# Designing a minibinder for a winged helix protein

The target is a winged helix DNA-binding domain-containing protein from Polynucleobacter meluiroseus.

Target sequence: MEFINIMENTRFKKELPSYLRFIQLVESIGLMKLSPELDDLEAHLLDRIAINALSGTHVQIGEMLALSQLGSQATIHNRIKRLTANGYLSVRIDQADARRKYLIPTSLAKKRFDVLSKALNKAVLGA

Starting binder sequence: SEEDELVEVVRRIQNGQRVSRRALSRAVKYVAKLVKELEKEGGEEAAELAFELLGILLTLYHYAKRRYPSIARRIRAVFRILVEQILRR

Predicted complex (target, then binder):
Amino acid sequence: MEFINIMENTRFKKELPSYLRFIQLVESIGLMKLSPELDDLEAHLLDRIAINALSGTHVQIGEMLALSQLGSQATIHNRIKRLTANGYLSVRIDQADARRKYLIPTSLAKKRFDVLSKALNKAVLGA
Amino acid sequence: SEEDELVEVVRRIQNGQRVSRRALSRAVKYVAKLVKELEKEGGEEAAELAFELLGILLTLYHYAKRRYPSIARRIRAVFRILVEQILRR
């Protein structure tokens, strides 16, 4: 194969652990610019919200703001607003109590998780 | 050879050395050719080479993104082709 000569003079490699292949593939998908990009905090918040939604529990905005280990309330609120503006979340207001606002992952969020799940599976060669 | 040219471009970038626009453009064209040839290959060896090409494209892209925007756009187009191949395998 032509690639044997190519690889003699480079250091990135067929020897990458599957996790790092996954990270490379995720970066490459992001560079295709098919959807709004997320920073690390946005991605983490979206993951948490989606895990709860898949378990049958919708997350209130206040519950996310209480996660002080992730950042200040203002920072977390800003990121939730950006996730909503970029189409990853919607907000549902409780009919019985307008103070309760629930965060709902959208179809764009589901598409993101499907693509990331495919990338994870493909990064594990020989599986 | 085109292979030797690609190897030298990647080596220079990884060593912090400069690469001319023409040399970078030729390297991208050659990688695009390899990506097309790989499209009909299967198996674990082909998958390994696909990920090696992905790493090469990332190296070329990070060098090009602020220096040569038109070449960076060409590299993103090759990403689409290669990523779709990987996800389909």

Every structure and binding outcome here is a computed prediction, not a measurement.

## Trial 1

Problem: The reference, meaning the best design so far, is initially the starting binder. Which way does predicted binding move on mutating its leucine 58 to asparagine?

Solution: Downward, so the mutation is dropped. Leu58, on binder helix 3, rests against the target's Gln24 and Glu27, whereas Asn58 finds no lasting partner. Binder Leu54 also leaves target Ser28. A small polar side chain probably covers this surface less well.

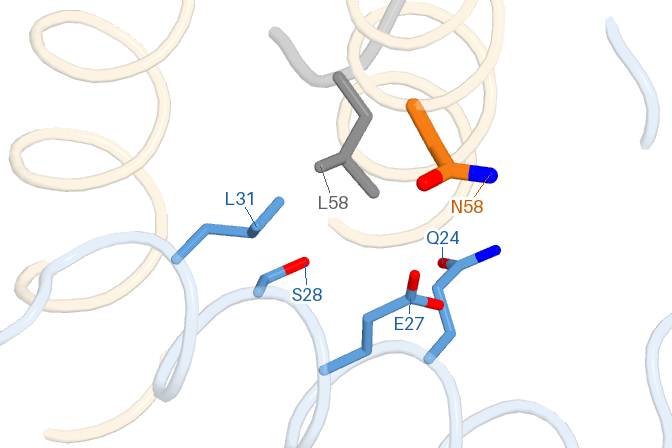
Leucine 58 to asparagine near target Gln24, Glu27, Ser28 and Leu31, with the old side chain gray, the new one orange and target residues blue. Dashes in these pictures mark polar contacts in a single prediction; only those that persist from model to model count as bonds in the text.

## Trial 2

Problem: With glutamate 48 to lysine, tyrosine 61 to phenylalanine and arginine 80 to aspartate, is the binder predicted to be stronger than the reference?

Solution: No, it is predicted to be weaker. The new residues keep their respective target partners, Leu125, Leu31 and Met32, so these contacts do not explain the decline. Two charges are reversed, but neither can be singled out.

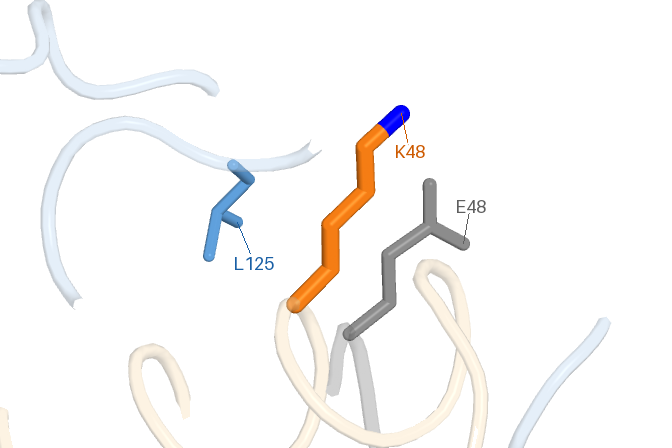
Glutamate 48 to lysine beside target Leu125.

## Trial 3

Problem: Are leucine 6 to isoleucine, arginine 11 to histidine and isoleucine 86 to leucine likely to reinforce the interaction?

Solution: No, it is likely left as is, and the reference stays. Binder Ile6 gains contact with target Phe12, but Leu86 only grazes target Leu25 and Lys122, where Ile86 sat snugly. Binder position 11 has no steady partner either way. Small gains and losses may cancel.

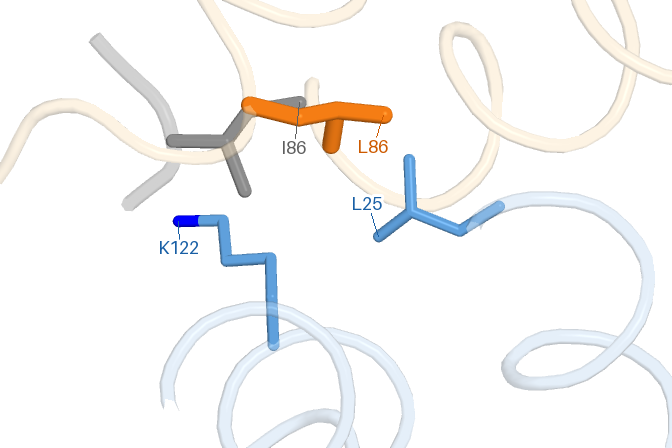
Isoleucine 86 to leucine beside target Leu25 and Lys122.

## Trial 4

Problem: What does valine 7 to phenylalanine do to the modelled interaction?

Solution: It tightens the modelled interaction, and this variant becomes the reference. Val7, on binder helix 1, makes no steady contact, while Phe7 lies against target Arg11 and Phe12. Binder Leu34 and Leu49 now meet Phe12 too, suggesting that the ring completes a nonpolar cluster around it.

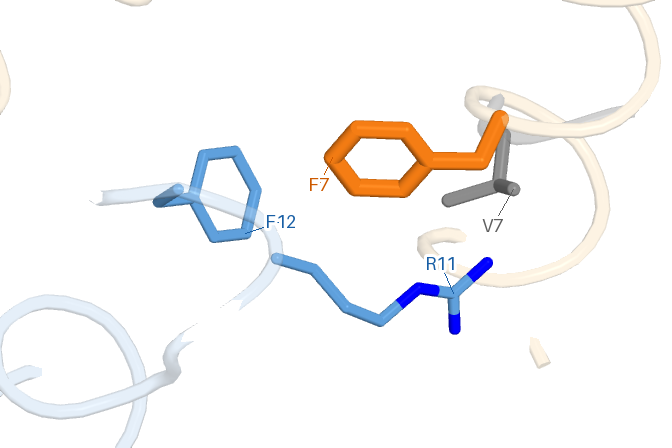
Valine 7 to phenylalanine near target Arg11 and Phe12, with the old binder laid onto the new pose.

## Trial 5

Problem: Are phenylalanine 51 to tyrosine and leucine 87 to glutamine predicted to strengthen or weaken binding?

Solution: They are predicted to weaken it greatly. Binder Phe51 nestles among target Arg21, Leu25, Lys122, Ala123 and Leu125. Tyr51 keeps only Arg21 of these, adding a backbone hydrogen bond to Gln24. Binder Gln87 gives up the packing of Leu87 against target Lys118 and Ala119. Both mutations add polarity where nonpolar packing seems to matter, and either could be responsible.

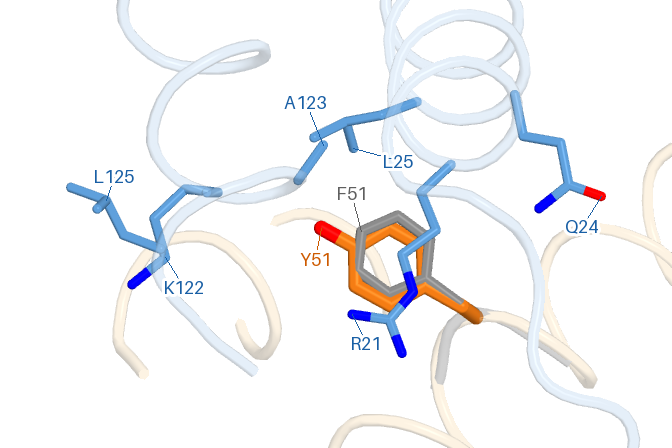
Phenylalanine 51 to tyrosine among target Arg21, Gln24, Leu25, Lys122, Ala123 and Leu125.

## Trial 6

Problem: In which direction, if any, does isoleucine 71 to valine shift predicted binding?

Solution: There is no clear shift, and Ile71 stays. Neither side chain at this helix 4 position engages the target, so removing a methyl group probably matters little.

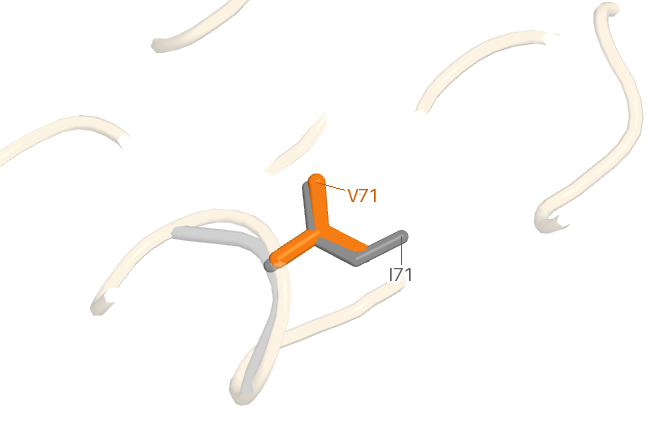
Isoleucine 71 to valine, with no target residue close enough to draw.

## Trial 7

Problem: Do aspartate 4 to isoleucine, glutamate 37 to aspartate and glutamate 41 to phenylalanine give a stronger predicted binder?

Solution: No, a weaker one in the model. Binder Asp4 forms a salt bridge with target Arg11, Glu37 leans on target Phe3, and Glu41 touches Phe3 and Met7. None of the replacements holds a steady contact, and binder Glu3 also loses its bridge to Arg11. Added hydrophobicity seems of little use when it misses the target.

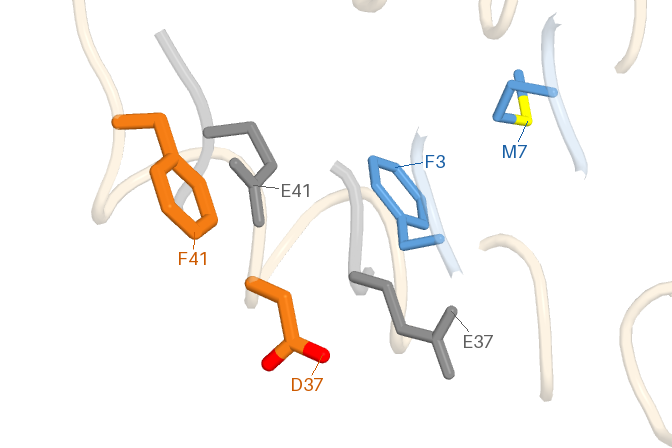
Glutamate 41 to phenylalanine and glutamate 37 to aspartate near target Phe3 and Met7.

## Trial 8

Problem: Is the interaction likely to be reinforced by glutamate 3 to leucine, isoleucine 81 to proline and leucine 87 to methionine?

Solution: Yes, likely reinforced, and all three enter the reference. Binder Leu3 trades the polar bonds of Glu3 with target Asn9 and Arg11 for packing against Arg11 and Phe12. Flexible Met87, on helix 4, keeps target Lys118 and Ala119 and also reaches Ile29. Position 81 stays off the interface. Better nonpolar fit is plausible, though no mutation is tested alone.

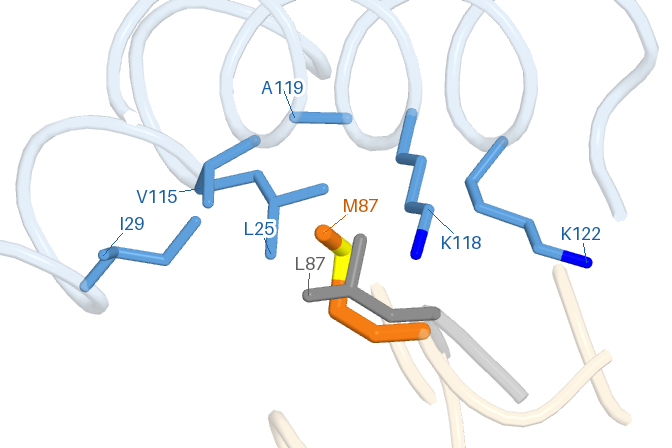
Leucine 87 to methionine near target Leu25, Ile29, Val115, Lys118, Ala119 and Lys122.

## Trial 9

Problem: What effect does leucine 54 to serine have on the computed interaction?

Solution: Nothing notable; the computed interaction holds, and Leu54 is kept. Binder Leu54 contacts target Leu25 and Ser28, while Ser54 hydrogen bonds to Gln24 instead. That bond, with a new salt bridge from binder Glu48 to target Arg21, may offset the lost packing.

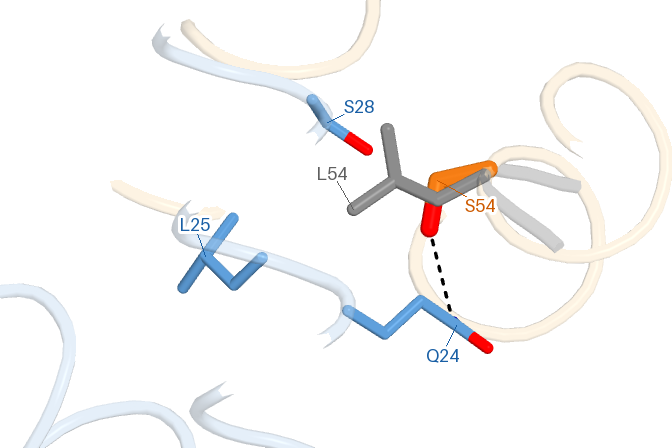
Leucine 54 to serine near target Gln24, Leu25 and Ser28.

## Trial 10

Problem: Should we expect glutamate 41 to aspartate, leucine 49 to alanine and phenylalanine 51 to tyrosine to strengthen or weaken binding?

Solution: They are predicted to weaken it sharply. Binder Asp41 loses target Met7 and only brushes Phe3, and Ala49 keeps Phe3 but loses Met7 and Phe12. Tyr51 again leaves target Leu25 and Ala123, despite hydrogen bonding to the Lys122 backbone. Its hydroxyl may fit poorly, but the two shortened side chains could also contribute.

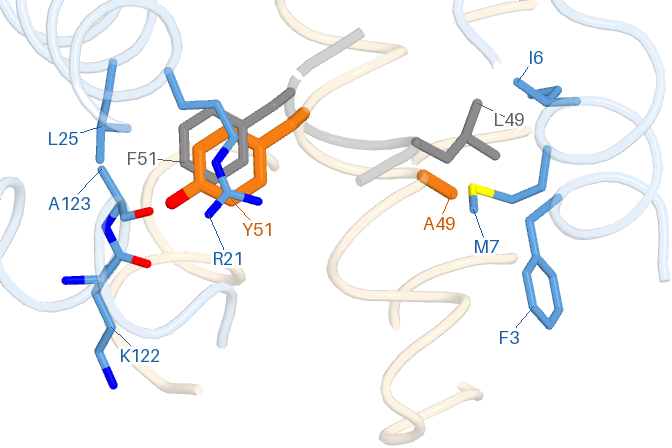
Phenylalanine 51 to tyrosine and leucine 49 to alanine, with target Phe3, Ile6, Met7, Arg21, Leu25, Lys122 and Ala123.

## Trial 11

Problem: Which way does predicted binding go with leucine 49 to methionine and phenylalanine 79 to valine?

Solution: Upward, and both mutations join the reference. Binder Met49 retains target Met7 and Phe12 but releases Phe3, while Val79 retains target Ser28 but releases Leu31. Binder Leu3 picks up target Asn9. These contacts do not readily explain the gain, which belongs to the pair.

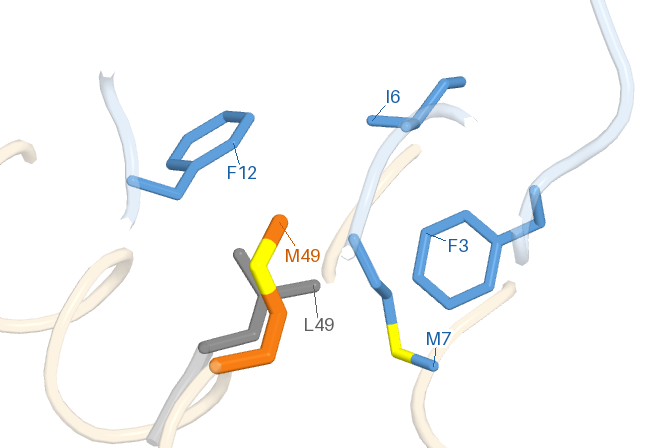
Leucine 49 to methionine near target Phe3, Ile6, Met7 and Phe12.

## Trial 12

Problem: Is the arginine 76 to phenylalanine variant a stronger predicted binder than the reference?

Solution: No, it is predicted to be weaker. Arg76, on binder helix 4, touches target Leu31, and Phe76 adds Met32. However, binder Val79 and Val83 both lose target Ser28, so the rigid ring may gain its contact at its neighbours' expense.

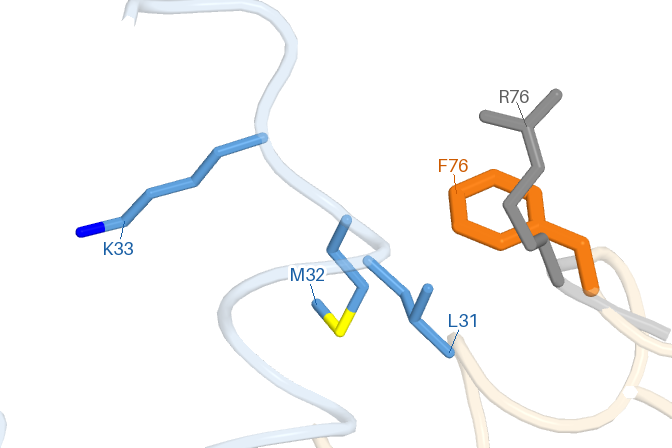
Arginine 76 to phenylalanine near target Leu31, Met32 and Lys33.

## Trial 13

Problem: Is methionine 49 to glutamine likely to reinforce the interaction?

Solution: No, it likely undermines it. Binder Gln49 touches target Phe3 in place of Met7 and Phe12, and binder Leu3, Asp4 and Phe7 lose contacts around target Arg11 and Phe12. Glutamine is close to methionine in size, so its polar amide is the probable misfit in this oily cluster.

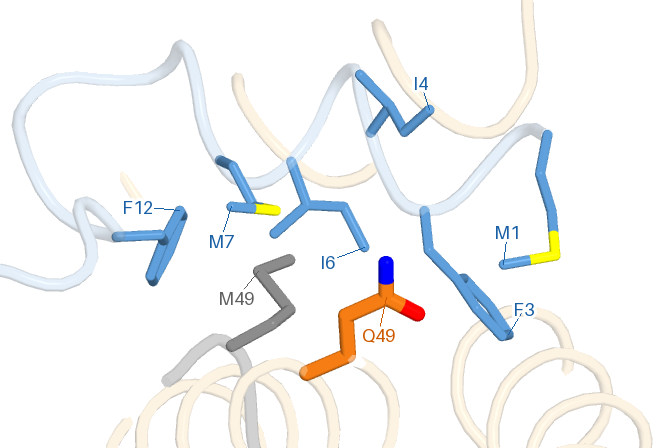
Methionine 49 to glutamine near target Met1, Phe3, Ile4, Ile6, Met7 and Phe12.

## Trial 14

Problem: What do glutamate 48 to aspartate, leucine 53 to phenylalanine and arginine 76 to tyrosine do to the modelled interaction?

Solution: They loosen it in the model. Binder Asp48 exchanges target Leu125 for Lys14 and a salt bridge with Arg21. Phe53 settles against target Phe3 and Phe12, where Leu53 only skimmed Phe12, and Tyr76 adds target Met32. Yet binder Phe51, Ile56 and Val79 lose target Leu125, Phe12 and Ser28 respectively. The new contacts may displace more useful ones.

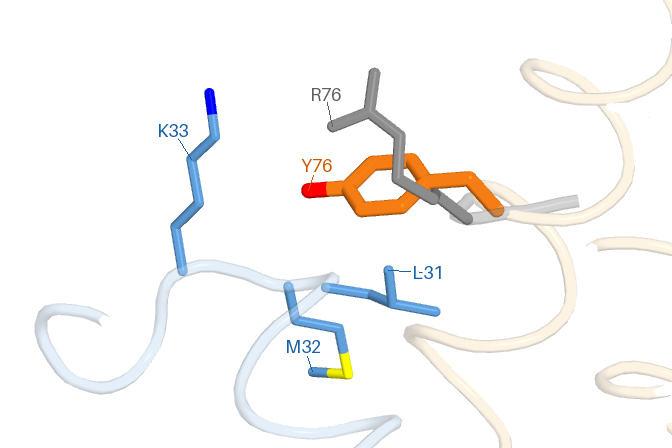
Arginine 76 to tyrosine near target Leu31, Met32 and Lys33.

## Trial 15

Problem: Are phenylalanine 51 to valine, glutamate 52 to histidine and methionine 87 to tyrosine predicted to strengthen or weaken binding?

Solution: They are predicted to weaken it substantially. Of the target residues around binder Phe51, little Val51 reaches only Arg21. Binder His52 preserves the contacts of Glu52 with target Phe12 and Lys14, while Tyr87 loses target Ile29. The vacated space at position 51 is a likely cause, though not an isolated one.

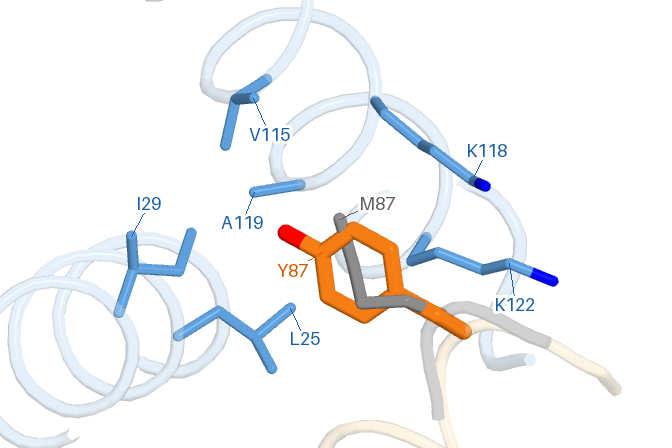
Methionine 87 to tyrosine near target Leu25, Ile29, Val115, Lys118, Ala119 and Lys122.

## Trial 16

Problem: In which direction does phenylalanine 7 to valine move predicted binding?

Solution: Downward. This time binder Val7 does touch target Arg11 and Phe12, as Phe7 does, but binder Met49 loses Phe12 and Leu3 loses target Asn9. Together with trial 4, this suggests that the ring supports the surrounding cluster in a way valine cannot.

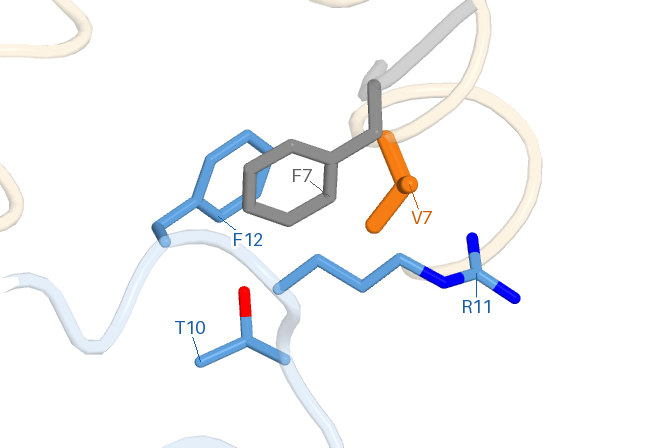
Phenylalanine 7 to valine near target Thr10, Arg11 and Phe12.

## Trial 17

Problem: With phenylalanine 7 to tryptophan, leucine 58 to histidine and valine 79 to tyrosine, is the binder expected to be stronger?

Solution: No, it is expected to be much weaker. Binder Trp7 leaves target Arg11 and scarcely meets Phe12, and the salt bridge from binder Asp4 disappears. His58 gives up target Glu27 for hydrogen bonds to Ser28 and the Gln24 backbone, while Tyr79 adds target Leu31. Tryptophan may be too bulky, but the three effects cannot be separated.

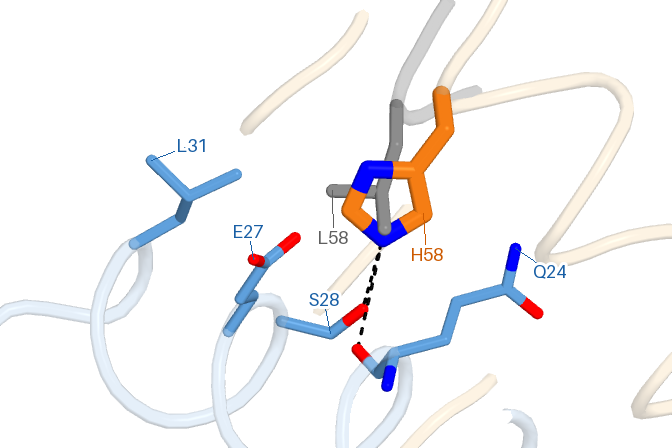
Leucine 58 to histidine near target Gln24, Glu27, Ser28 and Leu31.

## Trial 18

Problem: Is the interaction likely to be reinforced by leucine 34 to arginine?

Solution: No, likely undermined. Leu34, on binder helix 2, sits against target Phe3 and Ile6, whereas Arg34 makes only glancing contact with Glu8, Asn9 and Phe12. Binder Glu37 loses Phe3 as well. A charged group probably suits this nonpolar patch poorly.

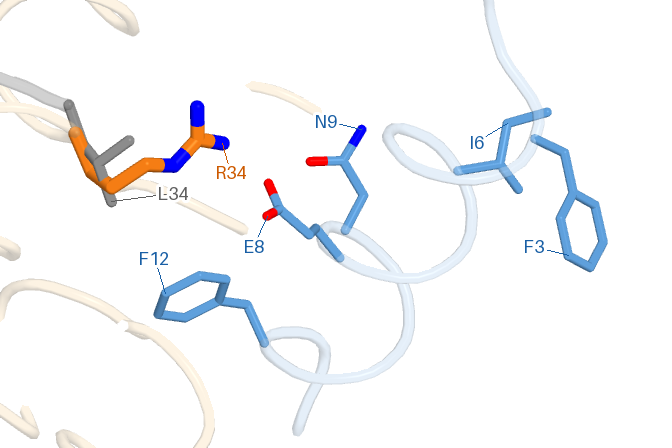
Leucine 34 to arginine near target Phe3, Ile6, Glu8, Asn9 and Phe12.

## Trial 19

Problem: What do leucine 38 to isoleucine and arginine 76 to glutamate do to the predicted interaction?

Solution: They loosen the predicted interaction, so neither is kept. Binder Ile38 still meets target Phe3, but neighbouring Leu34 no longer does, and Glu76 loses the contact of Arg76 with target Leu31. Either the altered branching or the shorter, oppositely charged side chain could be responsible.

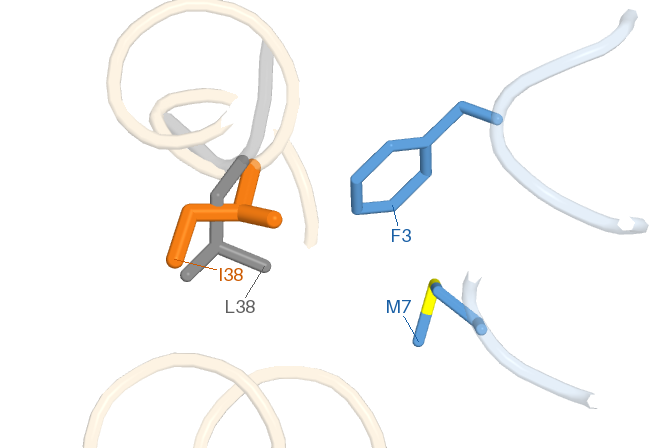
Leucine 38 to isoleucine near target Phe3 and Met7.

## The final design

The best design is the reference from trial 11, predicted with a confident interface and far better binding than the start. It carries glutamate 3 to leucine, valine 7 to phenylalanine, leucine 49 to methionine, phenylalanine 79 to valine, isoleucine 81 to proline and leucine 87 to methionine.

Final binder sequence: SELDELFEVVRRIQNGQRVSRRALSRAVKYVAKLVKELEKEGGEEAAEMAFELLGILLTLYHYAKRRYPSIARRIRAVVRPLVEQIMRR

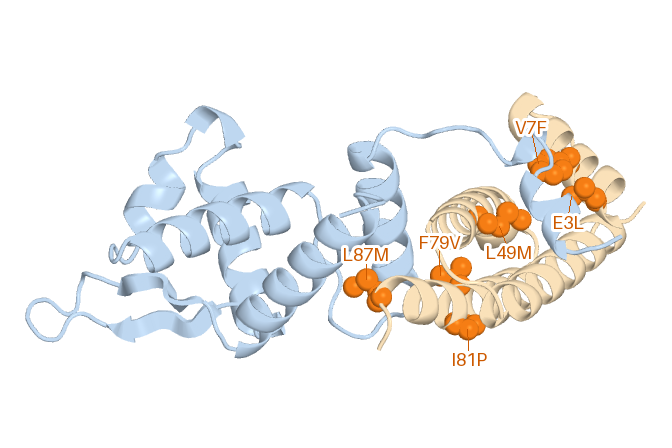
The final complex, with the target pale blue, the binder pale orange and side chains that differ from the start as orange spheres.

## What this target wants

Around target Phe3, Ile6, Met7 and Phe12, the predictions favor a nonpolar cluster: phenylalanine at binder position 7, methionine at 49 and leucine at 34, each supported by a single mutation. Binder Leu3, Leu38 and the salt bridge from Asp4 to target Arg11 accompany them.

Between target Leu25 and Ala123, they favor binder Phe51. Every variant replacing it fares far worse, although always alongside other mutations. Binder Met87 spans target Ile29, Lys118 and Ala119. Along the target helix from Gln24 to Met32, binder Leu58 and Arg76 are preferred to the alternatives tried, while position 54 tolerates serine.

The predictions argue against polar replacements at binder positions 34, 49 and 58, a small side chain at 7 and aromatic rings at 76. An added contact or hydrogen bond is not enough in these models if the neighbouring packing suffers.